# Nanobody substitutions against a DNA repair methyltransferase

The target is methylated-DNA--protein-cysteine methyltransferase from Alphaproteobacteria.

Target sequence: MPQLSLHSPLGPITLSEEEGKIISLDWGWGRDQTETPLLCQAREWLDNWFDDPLAVGAFPFQLDPYGTAYQKKIWAALQEIPVGETTTYGELAKKIGGSPQSVGQAVGRNPIPILIPCHRVVGASSLGGYSGDGGVDDKAWLLRLEGAKFPYHT

Starting nanobody binder, numbered sequentially: EVQLVESGGRLVRTGGSLRLSCAASGFTFSGYAMGWFRQAPGKEREVVAAISLSGKATWHADSVKGRFTISRDNAKNTVYLQMNSLKPEDTAVYYCAAGRIRRLLTGGGDYWGQGTQVTVSS

This is the structural model for those sequences.
């Protein structure tokens, strides 16, 4: 299974592909490095995104995250949240037909962070959790990079 | 003609503070990430801090976290490094650089200043 690592402001990250689709983004430097056309282009896109998320369009390659039908429904909804905007766990639960708790669990299981923008889902009065090594600090960093207003401020 | 001109480097005592400035001209400043680098005698140049295009997101090396703060003023085409709680091991020539954020974080850059000397005495 091809993978490729890149440096980022949040530390090293590793992309994995299967059958021409991105299947994961993991924190840390991967054991293997394979410069497939897809992985090189995805790395270049992420480099551009970290420079200015507002200057890039939507991620142009296919994502194929492993998960349940419920998880995939939530992850698809996350991809609809624009750069610089947020939603709440409750608003997402209302849209999808679940509870804030079950939505939060699915959001936390996101296998492709950043590209599936789970960082854009926040609590009503707090940032909520984040699965990166820096936790909530990484989430806040991503939201600041995007110019997002936190839901705590009006 | 691209120019990056650092200023503010001088001799300071351990525990002291210093603010470096880097004035940029000849390119669209707000279109580049900015970084501060340092090179001590006999050592390789290392990235100290970096800042996103808008100035809203920053990165700092572990050796300076909590002591140094990068900032930028896009209206003045200037990037700053506020250095507090200075130690003798911070003694180095400090450079500013412009580039892509990933390149800065891996020791590269598209444009570089000539450097300003910071000396921290015991």
């Amino acid at each position: 299974m091809p993978q490729l690592s890149l440096h980022s402001p949040l530390g090293p990250i590793t992309l994995s592909e299967e059958e021409g689709k991105i299947i994961s983004l993991d924190w840390g430097w991967g054991r293997d490095q394979t410069e497939t056309p897809l992985l090189c282009q995805a790395r270049e896109w992420l480099d551009n995104w970290f420079d200015d998320p507002l200057a890039v369009g939507a991620f142009p390659f296919q994502l194929d995250p492993y998960g349940t039908a419920y998880q995939k429904k939530i992850w698809a909804a996350l991809q609809e949240i624009p750069v610089g905007e947020t939603t709440t766990y409750g608003e997402l639960a209302k849209k999808i037909g679940g509870s804030p708790q079950s939505v939060g669990q699915a959001v936390g299981r996101n296998p492709i962070p950043i590209l599936i923008p789970c960082h854009r889902v926040v609590g009503a009065s707090s940032l909520g959790g984040y699965s990166g090594d820096g936790g909530v600090d990484d989430k806040a960093w991503l939201l600041r990079l995007e110019g997002a207003k936190f839901p705590y401020h009006t | 003609e691209v120019q990056l001109v650092e200023s503010g480097g001088r001799l300071v005592r351990t525990g002291g503070s210093l603010r470096l400035s880097c004035a940029a001209s000849g390119f669209t400043f707000s279109g580049y990430a900015m970084g501060w680098f340092r090179q001590a005698p006999g050592k390789e140049r290392e990235v100290v801090a970096a800042i996103s295009l808008s100035g809203k997101a920053t990165w700092h090396a572990d050796s300076v976290k909590g002591r140094f703060t990068i900032s930028r003023d896009n209206a003045k085409n200037t990037v700053y490094l506020q250095m507090n709680s200075l130690k003798p091991e911070d003694t180095a020539v400090y450079y500013c650089a412009a580039g892509r954020i990933r390149r800065l974080l891996t020791g590269g850059g598209d444009y570089w200043g000539q450097g300003t000397q910071v000396t921290v005495s015991s």

All structures here are generated by a model, and the effects on binding are predicted from them rather than measured.

Trial 1. Does p.Arg100His affect how the binder binds? In the starting design, Arg100 of the binder's CDR3 loop forms salt bridges with the target's Glu44 and Asp51 and a hydrogen bond to Asn48. Prediction: It seems to, and binding weakens sharply. The model cannot place this variant reliably. Histidine is shorter and mostly uncharged, so it probably cannot span the two acidic residues. The starting design is kept.

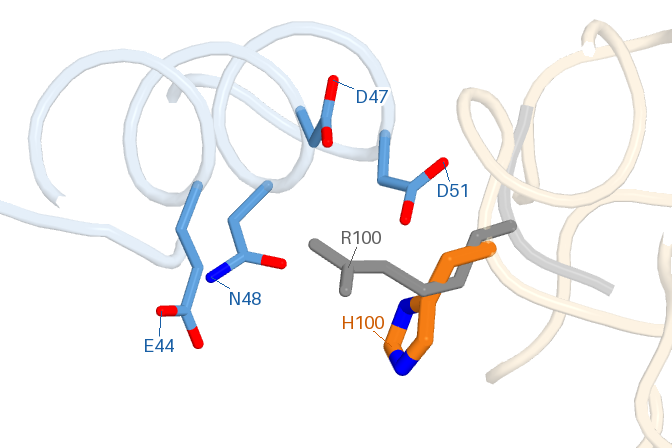
The p.Arg100His substitution, with the old side chain in gray, the new one in orange, and target residues Glu44, Asp47, Asn48 and Asp51 in blue. Throughout, dashed lines are the polar contacts of just the one model drawn; a bond that most other predictions lack is treated as absent in the text.

Trial 2. Would p.Leu105Ile make the binder better? Leu105, also in CDR3, rests against the target's Pro9. Prediction: Probably, yes. Ile105 keeps that contact and adds the neighboring Ser8. Isoleucine is as large as leucine but branches closer to the backbone, which may fit this target loop more snugly. The variant becomes the best design so far.

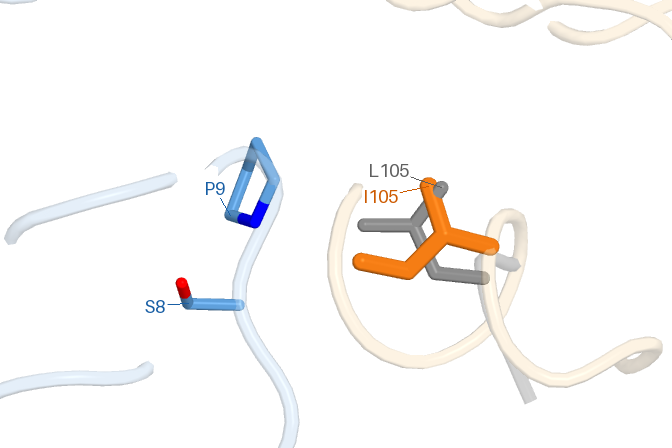
The p.Leu105Ile substitution beside target residues Ser8 and Pro9.

Trial 3. Should p.Leu53Lys be considered a gain-of-binding variant? Leu53, in the binder's CDR2 loop, lies against the target's Asp51 and Asp52. Prediction: No, it binds far more weakly than the best design so far. Lys53 forms salt bridges with both aspartates, but the binder's Arg100 loses its own bridge to Asp51. The new charge may be competing for a partner that was already well used.

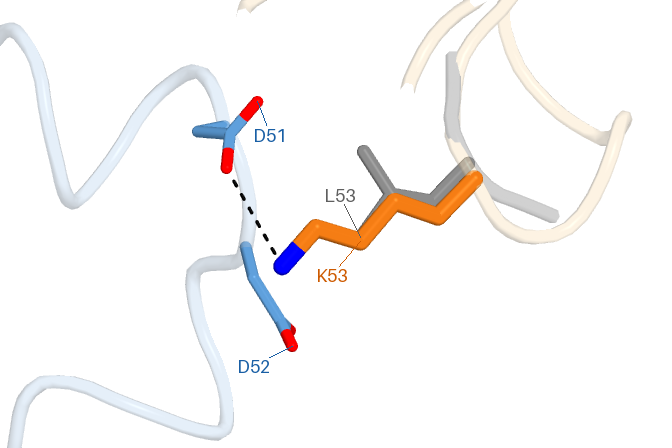
The p.Leu53Lys substitution with target residues Asp51 and Asp52.

Trial 4. Does p.Ile101Tyr change binding? Ile101 in CDR3 nestles against the target's Pro9 and Phe50 and makes a backbone hydrogen bond to Asp51. Prediction: It appears to, with a large loss. No dependable binding pose emerges. A likely explanation is that tyrosine's long, rigid ring does not fit the space isoleucine occupies.

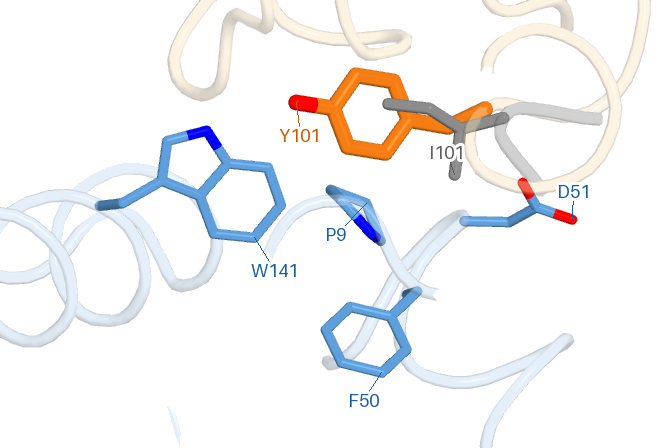
The p.Ile101Tyr variant laid onto the earlier design's pose, with target residues Pro9, Phe50, Asp51 and Trp141.

Trial 5. Would p.Ile101His improve the binder? This puts a smaller ring in place of the same isoleucine, next to the target's Pro9 and Phe50. Prediction: Probably not; it looks much worse. Again the model finds no arrangement it can trust. Histidine is flat and polar, and this nonpolar patch seems to prefer a compact aliphatic side chain.

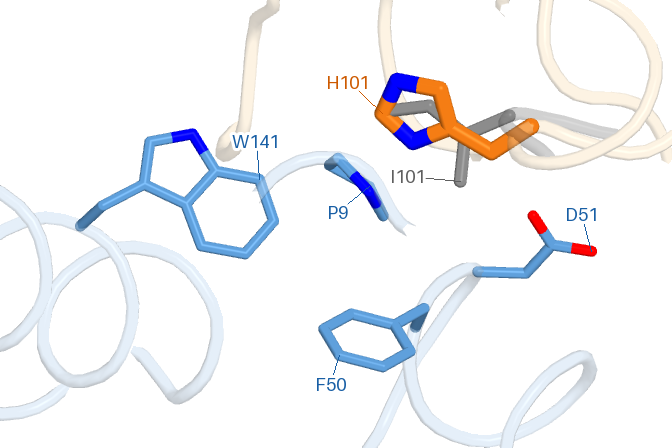
The p.Ile101His substitution among target residues Pro9, Phe50, Asp51 and Trp141.

Trial 6. Is p.Lys56Val a gain-of-binding variant? In the best design so far, Lys56 of CDR2 leans on the target's Arg144. Prediction: No, it loses a great deal of binding. Val56 only grazes Arg144 and Leu145, and these contacts say little about why the loss is so large. A hydrophobic side chain that branches near the backbone may suit this part of the loop poorly.

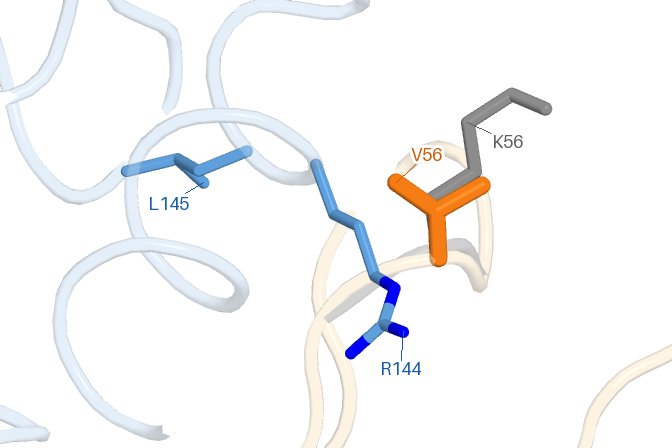
The p.Lys56Val substitution near target residues Arg144 and Leu145.

Trial 7. Does p.Arg100Glu affect binding? It reverses the charge of the binder arginine that engages the target's Glu44, Asn48 and Asp51. Prediction: It seems to, and binding falls steeply. The variant has no reliable pose. Glutamate would bring a negative charge to an already acidic surface, presumably turning attraction into repulsion.

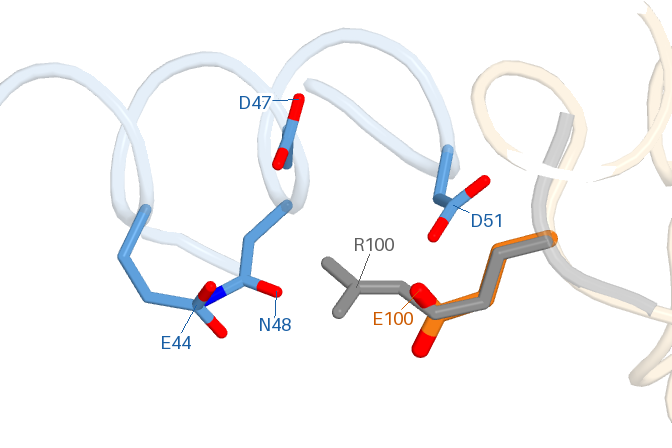
The p.Arg100Glu variant overlaid on the earlier design's pose, with target residues Glu44, Asp47, Asn48 and Asp51.

Trial 8. Would p.Ile101Leu make a better binder? The side chain touching the target's Pro9 and Phe50 keeps its size and changes only its branching. Prediction: Probably not; it looks worse. Leu101 retains Pro9 and the backbone hydrogen bond to Asp51, but trades Phe50 for the target's Trp141. This suggests that shape matters here as well as hydrophobicity.

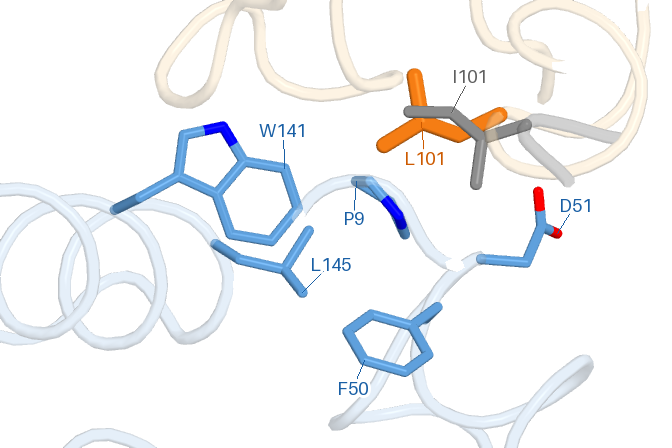
The p.Ile101Leu substitution with target residues Pro9, Phe50, Asp51, Trp141 and Leu145.

Trial 9. Should p.Lys56Asn count as a gain-of-binding variant? It replaces the CDR2 lysine lying against the target's Arg144 with a short, neutral amide. Prediction: Yes, it gains binding. Asn56 merely brushes the target's Arg144 and Gly147, so contacts do not explain the gain. Removing a positive charge beside an arginine could help, but valine removed it too. Asparagine's polarity, or its ease in tight turns, may make the difference. It joins Ile105 in the best design so far.

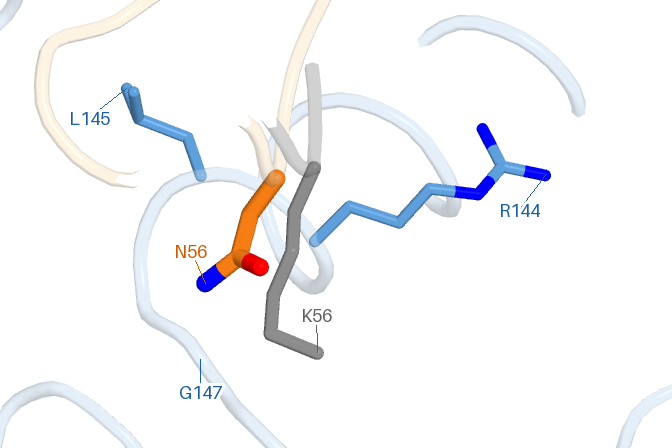
The p.Lys56Asn substitution near target residues Arg144, Leu145 and Gly147.

Trial 10. Does p.Ile101Leu alter binding now that Asn56 is in place? In this design, the binder's Ile101 touches the target's Pro9, Phe50 and Asp51. Prediction: It seems to, and binding weakens greatly. Leu101 again contacts Pro9 and Trp141 and keeps the backbone hydrogen bond, but gives up packing against both Phe50 and Asp51. Having more to lose may account for the larger penalty.

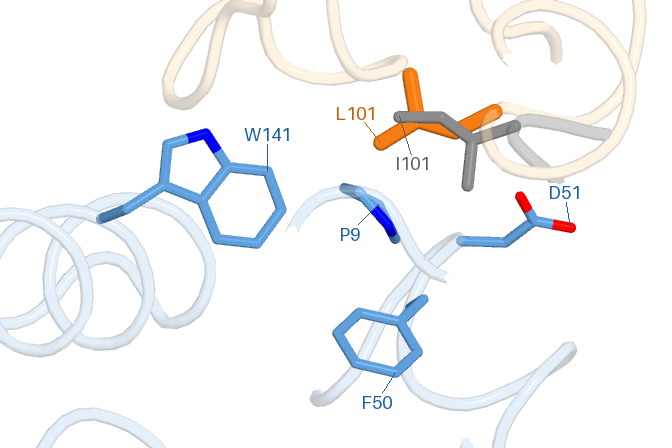
The p.Ile101Leu substitution with target residues Pro9, Phe50, Asp51 and Trp141.

Trial 11. Would p.Ile105Leu help the binder? It restores the starting residue where Ile105 now meets the target's Ser8 and Pro9. Prediction: Probably not; it looks worse. Leu105 reaches only Pro9. This mirrors trial 2 and supports the idea that isoleucine's fit against Ser8 is useful with either lysine or asparagine at binder position 56.

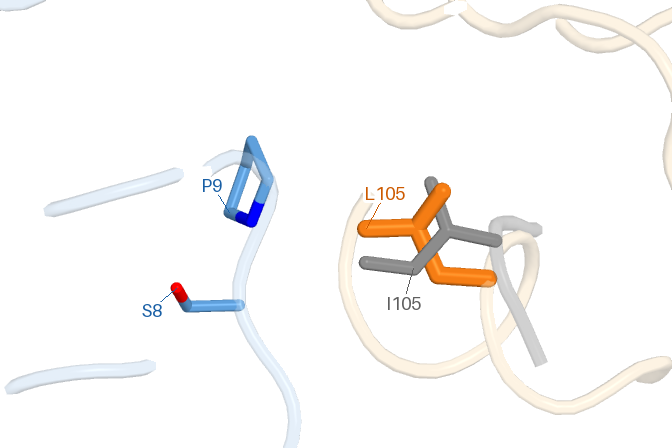
The p.Ile105Leu substitution beside target residues Ser8 and Pro9.

Trial 12. Is p.Arg100Tyr a gain-of-binding variant? The binder's Arg100 still pairs with the target's Glu44 and Asp51 and hydrogen-bonds to Asn48. Prediction: No, it loses binding heavily. The model cannot settle on a convincing complex. Tyrosine offers length and a hydrogen-bonding group but no positive charge. Together with histidine and glutamate, it points to a need for arginine's charged, branching tip.

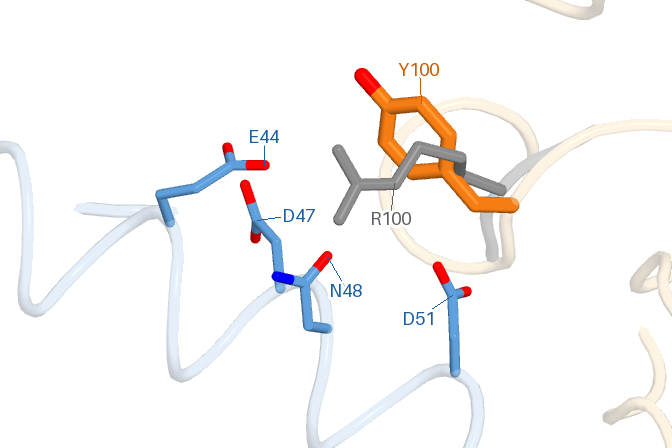
The p.Arg100Tyr variant placed on the earlier design's pose, with target residues Glu44, Asp47, Asn48 and Asp51.

Trial 13. Does p.Arg102Trp affect binding? Arg102 in CDR3 lies against the target's His7 and Asp47 and forms a salt bridge with the latter. Prediction: It appears to, and binding weakens. Trp102 still touches Asp47 and hydrogen-bonds to it, but the salt bridge and the His7 contact are gone. A neutral hydrogen bond is probably only a partial replacement for the charge pair.

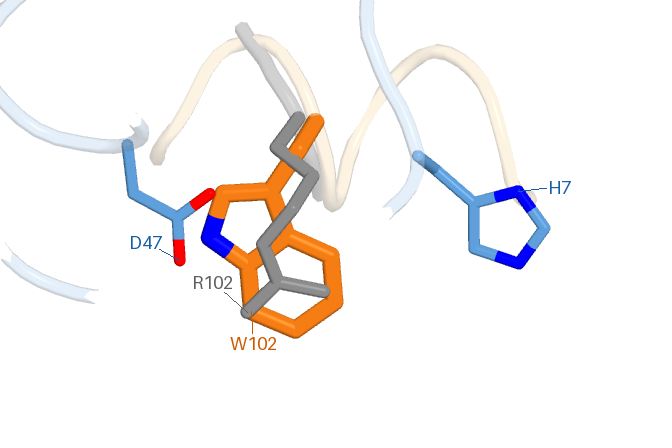
The p.Arg102Trp substitution with target residues His7 and Asp47.

Trial 14. Would p.Ala57Val make the binder better? Ala57 in CDR2 sits against Trp141 and Leu145 on a target helix. Prediction: Probably not; it looks far worse. Val57 keeps both contacts and adds the target's Arg144, whose backbone also gains a hydrogen bond from the binder's Asn56. However, the binder's Leu53 loses contact with the target's Asp51. The extra bulk may push CDR2 out of position, at a cost the added contacts do not repay.

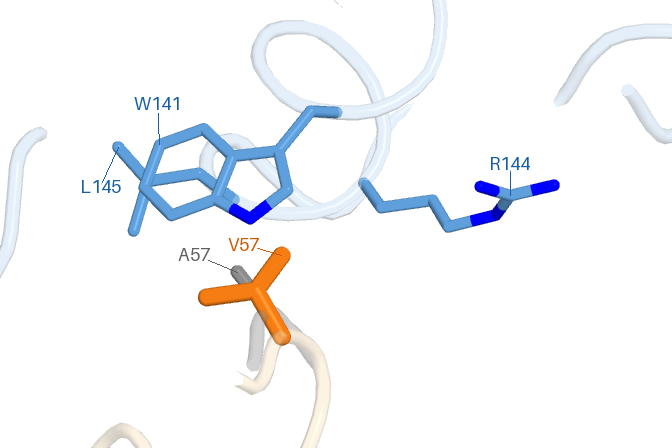
The p.Ala57Val substitution with target residues Trp141, Arg144 and Leu145.

Trial 15. Should p.Ile105Thr be considered a gain-of-binding variant? Threonine branches like the binder's Ile105, which covers the target's Ser8 and Pro9, but is smaller and polar. Prediction: No, binding drops substantially. Thr105 touches only Pro9, and the binder's Trp59 loses its contact with that proline. Branching alone seems insufficient, and isoleucine's nonpolar bulk may also support the packing around it.

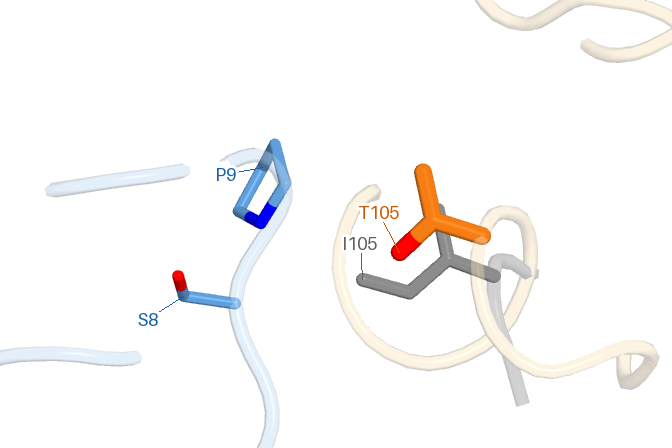
The p.Ile105Thr substitution beside target residues Ser8 and Pro9.

Trial 16. Does p.Ser52Thr change how the binder binds? Ser52 in CDR2 scarcely reaches the target's Leu145. Prediction: It seems to, and binding improves. Thr52 settles against Leu145, and the binder's Asn56 now does too. Threonine keeps the hydroxyl and adds a methyl group, which plausibly fills a small gap beside the leucine. The substitution is carried forward.

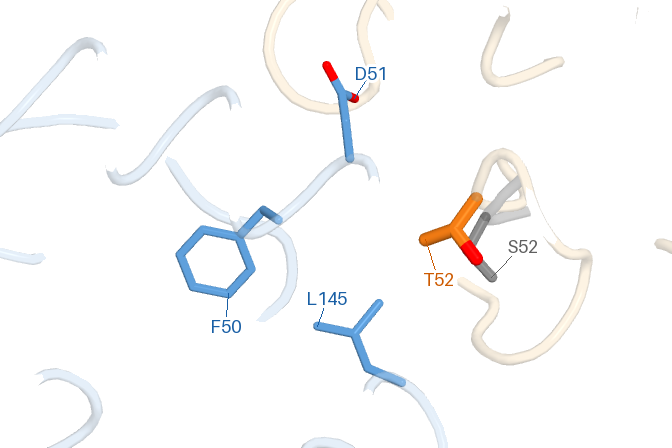
The p.Ser52Thr substitution with target residues Phe50, Asp51 and Leu145.

The best design overall is p.Ser52Thr + p.Lys56Asn + p.Leu105Ile. It is predicted to bind far better than the starting design, and its interface is modelled with confidence.

Final sequence: EVQLVESGGRLVRTGGSLRLSCAASGFTFSGYAMGWFRQAPGKEREVVAAITLSGNATWHADSVKGRFTISRDNAKNTVYLQMNSLKPEDTAVYYCAAGRIRRLITGGGDYWGQGTQVTVSS

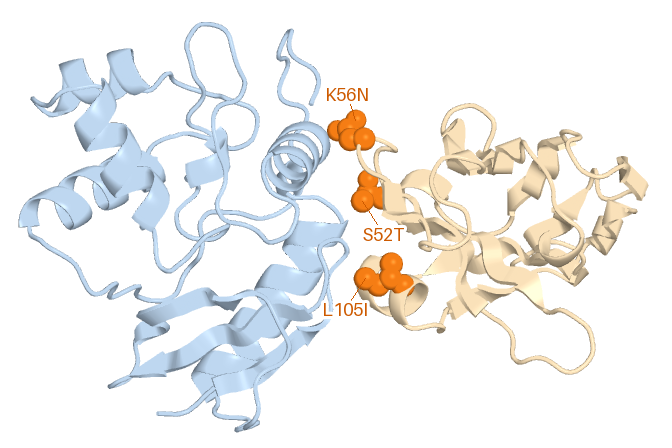
The whole final complex, with the target in pale blue, the binder in pale orange and the side chains that differ from the start as orange spheres.

So what does this target want from a binder? In CDR3, the predictions favor arginines at 100 and 102, facing the acidic target helix that carries Glu44, Asp47 and Asp51. They also favor isoleucine at 101, against the target's Pro9 and Phe50, and at 105, against Ser8 and Pro9. Even leucine is predicted to be a poorer choice at both.

In CDR2, the predictions favor modest side chains around the target's Leu145: threonine at 52, asparagine at 56 and alanine at 57. Leucine is preferred to lysine at 53. The binder's Thr58, Trp59 and Thr106 contact the target's Trp141, Pro9 and His7, respectively, but no trial tests alternatives to them.

The predictions argue against removing either arginine's charge, placing a ring at 101, shrinking 105 to threonine, or putting valine at 56 or 57. Added contacts also deserve caution: at 53 and 57, they come with the loss of an existing interaction with the target's Asp51, and with much weaker predicted binding.